A binder for this site has to cover a patch of aromatic and aliphatic side chains while also accommodating the acidic residues around its rim. The target is an alkaline proteinase inhibitor/outer membrane lipoprotein Omp19 domain-containing protein from Hyphomicrobiales, and the binder is a helical minibinder of 93 residues.

Target sequence: MRAVLLVGLLGTNPAFAANEPASRPSNGRFALHAEACKANDIFLTLKDDRIDLPVFSCTRLAFKPVSARGDTAVWDVAAKHCEGEEGKPGPQRFKLEAKGTSLRILWSDGAKSAPLMRCGK

Starting binder: MIKKISKKVEKILEEFIEDLKIILEEVKDEEDKEFVKEMIDFAENSAKEFENNKVLWFIYQMALELKYAGLDISEESKEKIEKILKKLRKLKR

Computed backbone of the complex, before any changes:
Amino acid sequence: MRAVLLVGLLGTNPAFAANEPASRPSNGRFALHAEACKANDIFLTLKDDRIDLPVFSCTRLAFKPVSARGDTAVWDVAAKHCEGEEGKPGPQRFKLEAKGTSLRILWSDGAKSAPLMRCGK
Amino acid sequence: MIKKISKKVEKILEEFIEDLKIILEEVKDEEDKEFVKEMIDFAENSAKEFENNKVLWFIYQMALELKYAGLDISEESKEKIEKILKKLRKLKR
């Protein structure tokens, strides 16, 4: 009877499988080019509930999965506080698109980044 | 035509466009010329399409693309690209 219980326990957890869509993109540092990664010319830093971009940053991010098909995943991002050089601080909404290891920002006003590659470390 | 940007951002954009036009004259490769021409066209129209922070954000992206494009340009022009990047990094508070 012990062998049956052990087999049942070992064989029954496909729910841990990588089939579940990620609730958010992984933390990381992203750049436009591999040489930019090496030179520490970082375009985007995503860490926990904060995203740092050129000229402004956003905090208190909330992520909502929109789609996950093949190697592409998209999240809606609601940031409660964004602050930059110009204008008043305030909330923003945008999308993040991951394709493989790359990341792209899709702004609600139609602006979008080039694909950004993930930097090491 | 309504501008969405402040005078400070407009000055930064105008200086960047001026640098792009100098770079265009230095570049010999026709594909690289087209790349720089497309940047100039985008930059010249960005003030009426986007607000201050987005215009600055695009300038930063374009400057980085130029830095790593492998263009055959002068050291003076490479220094101008670095100056724009440094200036924009200081604006982030």

All structures and binding outcomes here are predicted, and none has been measured. Each trial makes substitutions in the parent, the best binder so far.

The binder's third helix lies across the site, with W57 against the target's F43, P54, F56 and W107. Near one end of this helix, binder Y68 meets target D41, while at the other, binder N53 hydrogen-bonds to the backbone of target E85 and E86.

What does K8N+L56A+Y68F do to the starting binder? It is expected to hurt, and the parent stays. Position 8 trades a salt bridge to target E85 for a hydrogen bond, and A56 touches target V55 but no longer E85. F68 retains the ring's packing but lacks the hydroxyl that bonded to target D41. Any of these losses could outweigh the new hydrogen bonds from binder S6 and N52 to target E85.

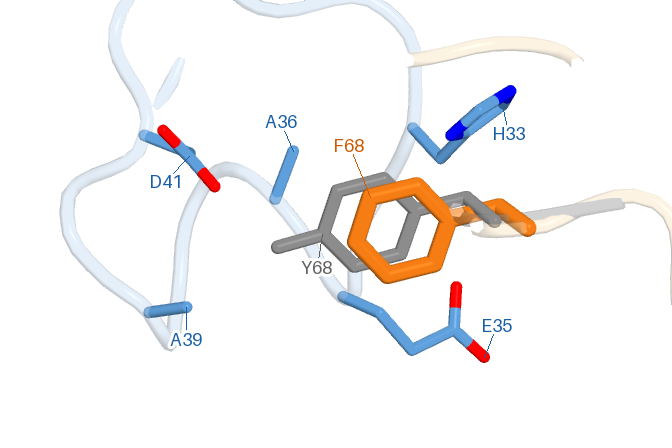
Y68F beside target H33, E35, A36 and D41, with the old side chain gray, the new one orange and target residues blue. Here and below, any dashes link polar atoms that lie close in one sampled model; only those that persist from model to model count as bonds in the text.

How does K8R+R93Q compare? Predicted affinity is about the same, so neither substitution is kept. Arginine in the first helix pairs with target E86 as well as E85, with no evident gain. Position 93, at the binder's tip, has no lasting contact either way.

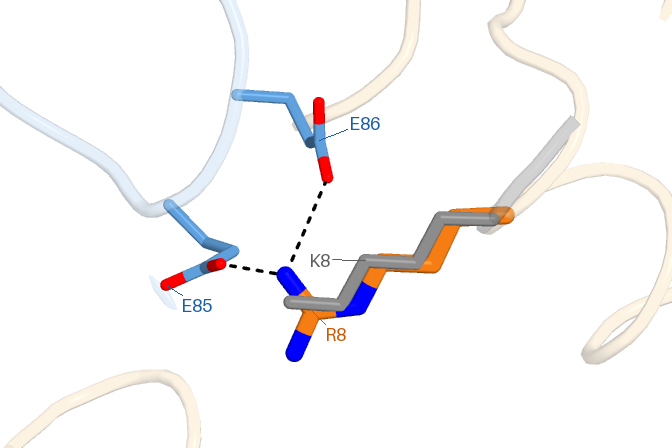
K8R with target E85 and E86.

What follows from K86E, a charge reversal in the fourth helix? It scores level with the parent and is set aside. Neither side chain holds a contact with the target, which probably explains the indifference.

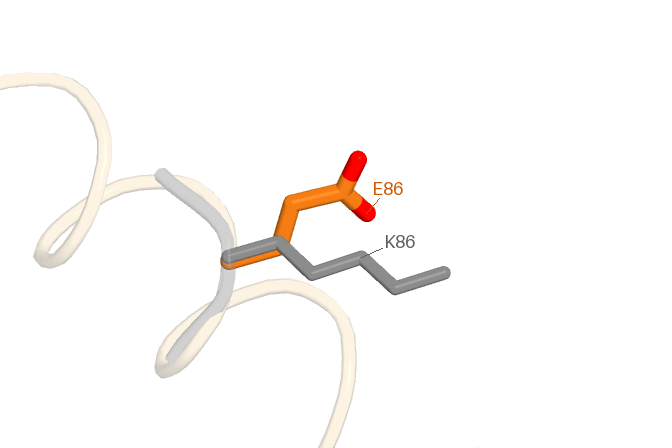
K86E, with no target residue close enough to draw.

How does Y60F+K67N fare in the third helix? The pair scores below the parent. F60 rests on target F43 and P54 as tyrosine did, whereas the short, neutral N67 gives up lysine's salt bridge to target D41. That loss is the likelier cause, though neither substitution is tried alone.

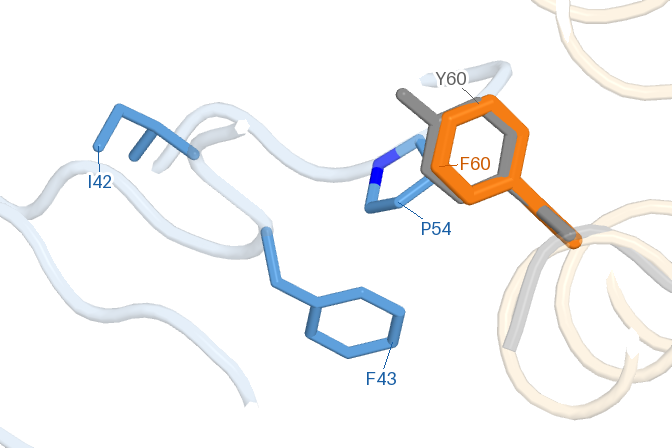
Y60F with target I42, F43 and P54.

What about R93Q by itself? No real change is expected, and the parent stands. The terminal residue makes no stable contact as arginine or as glutamine.

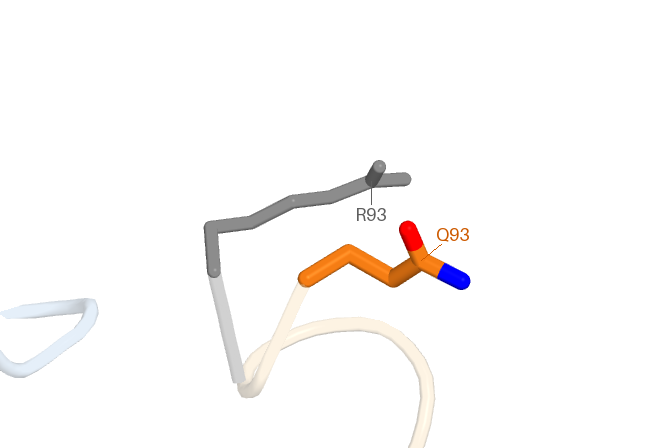
R93Q, with no target residue near enough to show.

And N53R+R93Q? Predicted affinity is higher, and this becomes the parent. R53 still lies on target F56, but now touches G87 and hydrogen-bonds to the backbone of K88 instead of E85 and E86. Binder W57 also gains target I105 while losing K112. Since R93Q alone made no difference, the gain probably comes from arginine, whose long chain can both pack and donate hydrogen bonds farther along the loop.

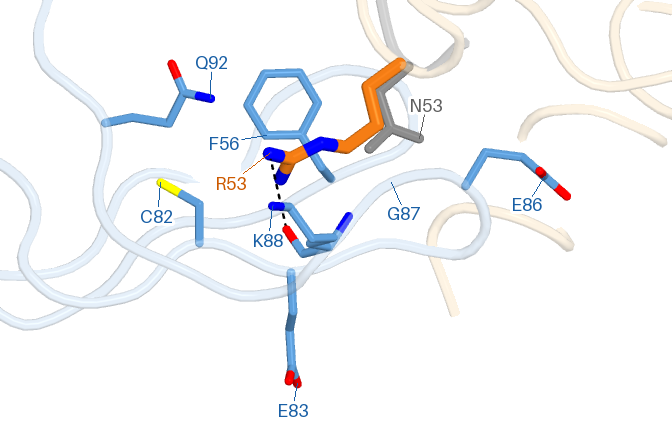
N53R among target F56, E86, G87, K88 and Q92.

Where does V9K+F50I+Q61M land? It scores below the new parent and is dropped. K9 forms salt bridges with target E85 and E86, but binder K8 loses its own to E86. I50 leaves target A111, and M61, although well packed, cannot make glutamine's hydrogen bond to the backbone of target A114. The added charge pairing may not compensate for these losses.

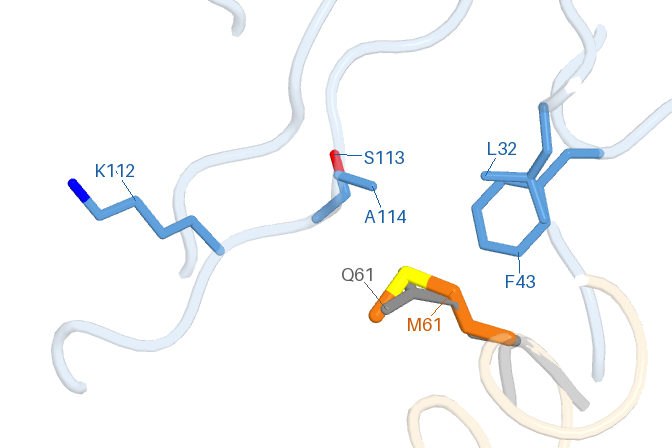
Q61M with target L32, F43, S113 and A114.

What is the effect of Y68E? It is expected to hurt severely and is discarded. Tyrosine packed against target H33, E35 and A36 and hydrogen-bonded to D41, whereas the glutamate variant yields no reliable binding arrangement. Presumably, removing the ring and placing a negative charge near target E35 and D41 replaces attraction with repulsion.

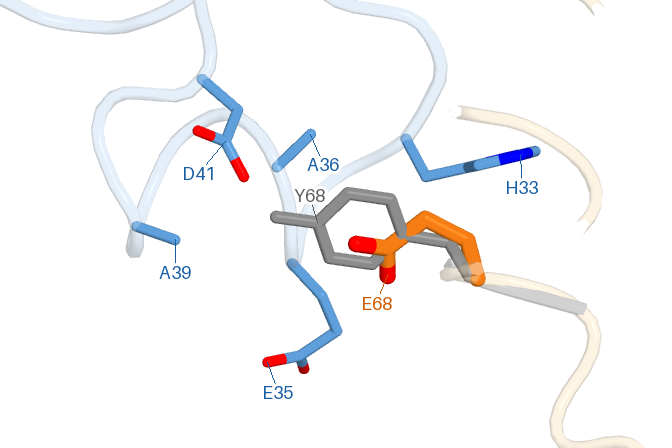
Y68E at target H33, E35, A36 and D41.

How does the third helix respond to Q61E+L64F+E65L? Predicted affinity is lower, leaving the parent in place. E61 keeps the hydrogen bond to target A114 but loses L32, which L65 now packs against. The bulkier F64 also reaches target A36, while binder L88 comes away from target V55. A carboxylate beside nonpolar residues, or crowding by the new ring, could be responsible.

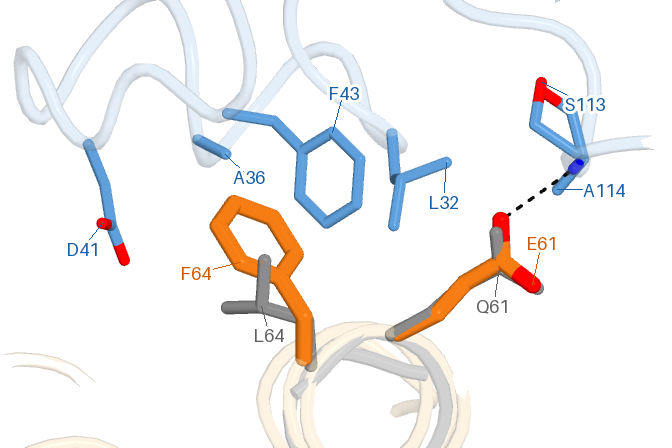
Q61E and L64F with target L32, A36, D41, F43 and A114.

What comes of K8R+E51D+Y60A? The set is expected to help, and all three are carried forward. R8 maintains the salt bridges to target E85 and E86, position 51 has no persistent contact, and A60 retains target P54 while giving up F43. These contacts do not explain the gain or single out a cause, but they suggest that position 60 can do without a ring.

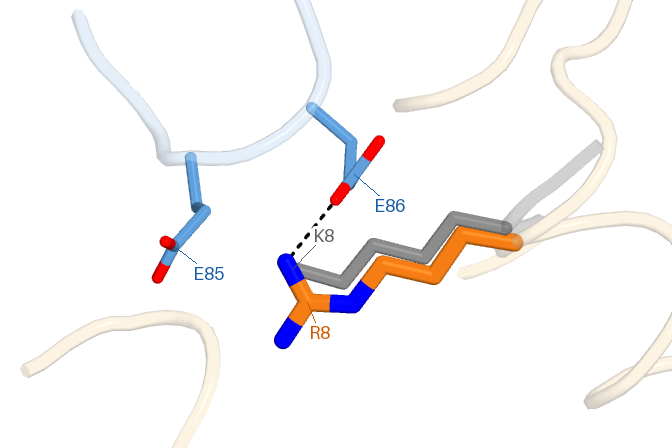
K8R beside target E85 and E86.

How does F50N+R53I+L64N compare with this parent? It scores below it and is not kept. N50 loses the ring's contacts with target D109 and A111. I53 packs on target F56 and Q92, but its side chain cannot hydrogen-bond to the G87 and K88 backbone. N64 puts a polar amide against target L32 and F43, and binder W57 shifts off target F56. Each is a plausible cost.

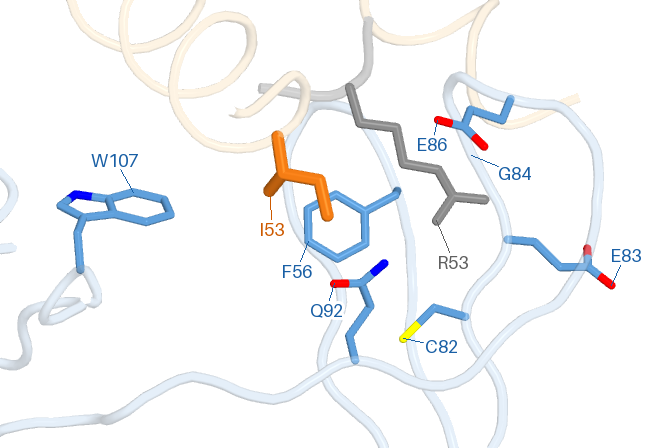
R53I among target F56, C82, E86, Q92 and W107.

What happens with N52R+L91K? Predicted affinity hardly moves, and the parent is retained. Both new positive charges are near the target's acidic loop, yet R52 only grazes E86, where asparagine packed, and K91 merely brushes E85, as leucine did. Binder K92 loses its links to target D52, L53 and V55 with no apparent net penalty.

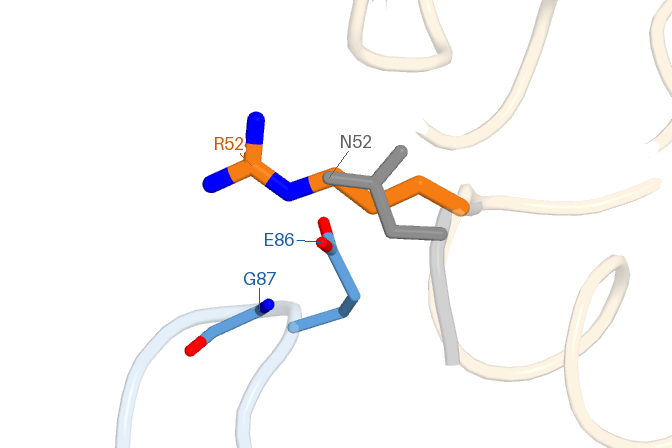
N52R near target E86 and G87.

What does I2N do at the binder's N-terminus? It scores about even and is left out. Neither the nonpolar nor the polar side chain engages the target consistently.

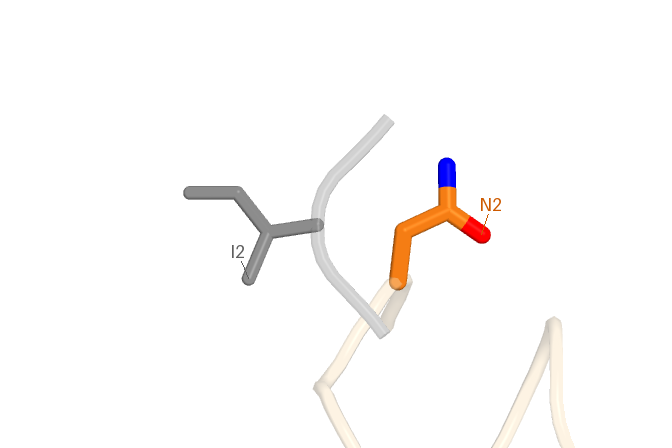
I2N, with the old binder laid onto the new pose and no target residue close enough to draw.

What about F58L, next to binder W57? It scores above the parent and replaces it. Phenylalanine rested on target A111, while leucine only skims K112. Binder W57 now reaches A111 and binder F50 gains target G110, although binder D51 approaches the like-charged target D109. The smaller residue may let its neighbours settle against this loop.

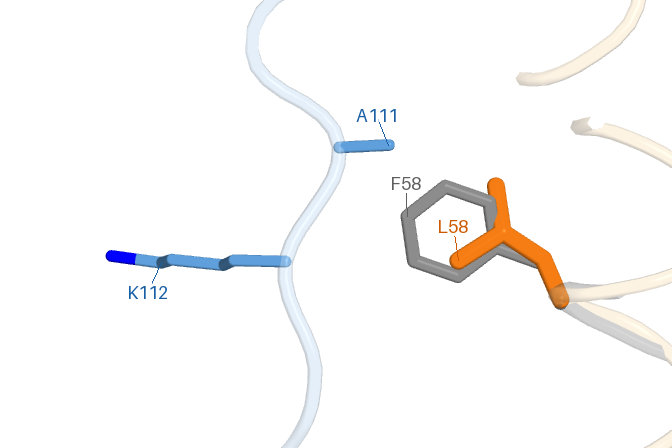
F58L with target A111 and K112.

How does N52M+R53H+Q61A turn out? Predicted affinity is far lower, so the parent stays. M52 touches target E86 as before. H53 keeps target F56 but loses the backbone hydrogen bonds to G87 and K88, and A61 retains only target F43, losing L32, S113 and the bond to A114. Removing backbone anchors on both sides of binder W57 may account for the large drop.

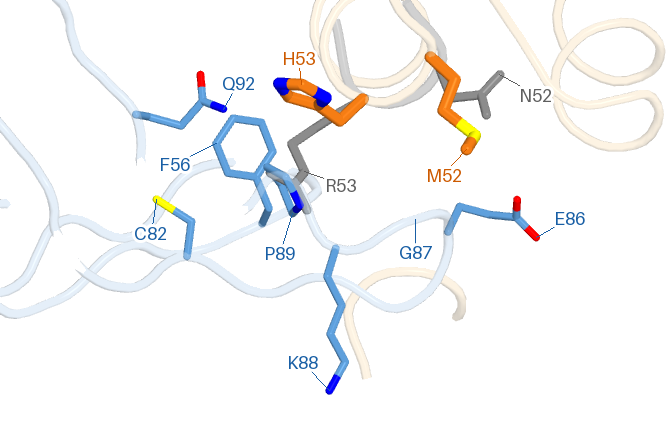
R53H and N52M with target F56, E86, G87, K88 and P89.

What is the result of R8K+L58I+L88A? It scores far below the parent and is rejected. K8 preserves the salt bridges to target E85 and E86, but I58 makes no lasting contact, and A88 scarcely reaches target V55, which leucine covered. Binder W57 loses target A111, and binder Q61 loses target L32. Looser packing is a plausible cause, though the contacts only partly explain so large a fall.

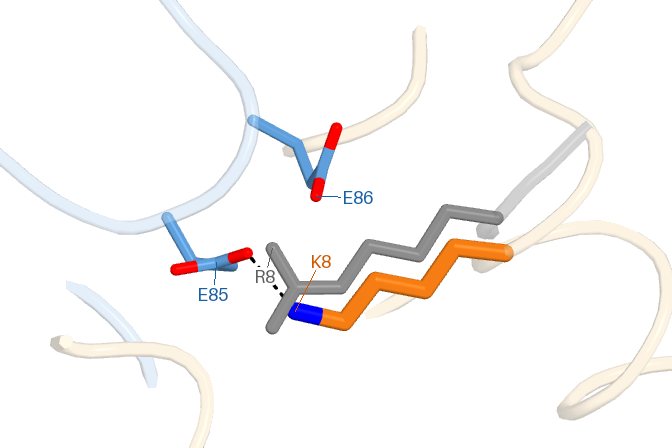
R8K with target E85 and E86.

What does K37R do in the second helix? It is expected to make little difference and is not adopted. The charge is conserved, and neither side chain has a steady partner on the target.

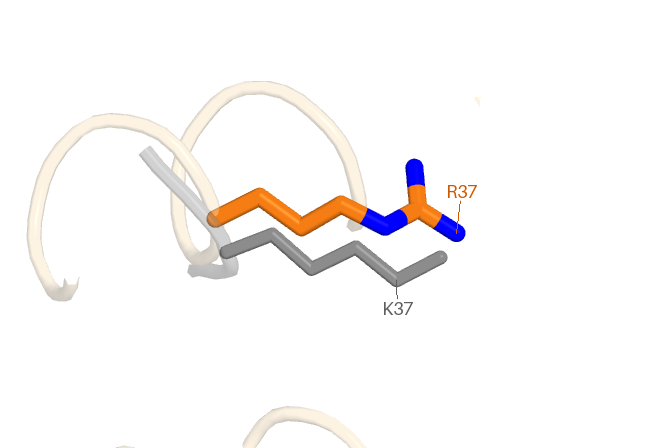
K37R, with no target residue close enough to show.

And K33I, in the same helix? Predicted affinity is essentially unchanged, and the parent remains. This binder position stays clear of the target whether charged or nonpolar.

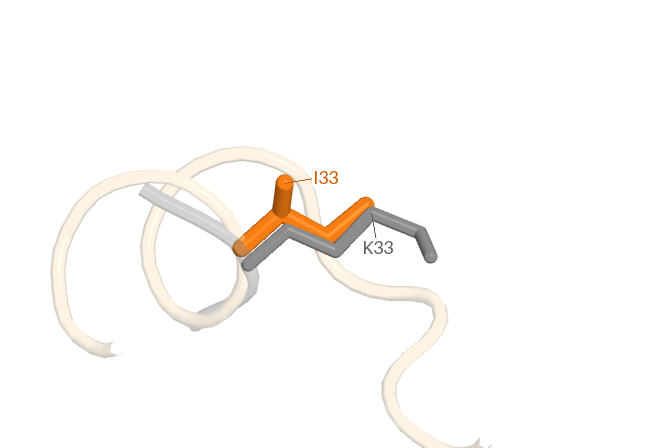
K33I, with no target residue near enough to draw.

The best design overall carries K8R+E51D+N53R+F58L+Y60A+R93Q. It scores far above the starting binder, and its interface is predicted with confidence.

Final binder: MIKKISKRVEKILEEFIEDLKIILEEVKDEEDKEFVKEMIDFAENSAKEFDNRKVLWLIAQMALELKYAGLDISEESKEKIEKILKKLRKLKQ

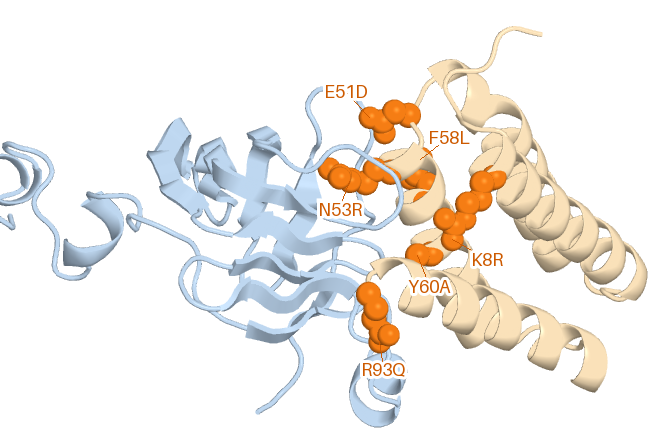
The final complex, with the target pale blue, the binder pale orange and the side chains that differ from the start as orange spheres.

The predictions favor a helix with a large aromatic at its centre: W57, never substituted here, covers target F43, P54, F56 and W107. Around it they favor arginine at 53 to reach the backbone of target G87 and K88, leucine over phenylalanine at 58, and tyrosine at 68 to pack and hydrogen-bond beside target D41. Alanine suffices at 60.

Grouped substitutions give weaker support for glutamine at 61, bonded to target A114, and for nonpolar packing by binder F50, L56, L64 and L88. The target's acids are met by positive side chains: binder R8 at E85 and E86, K54 at D109, K67 and R89 at D41, and K92 at D52. The clearest thing to avoid is an acid in place of Y68, and designs that lose the backbone hydrogen bonds from 53 or 61 also score lower. Extra positive charge near the target's acidic loop brings no predicted gain by itself, and neither do the changes tried at the non-contacting binder positions 2, 33, 37, 86 and 93.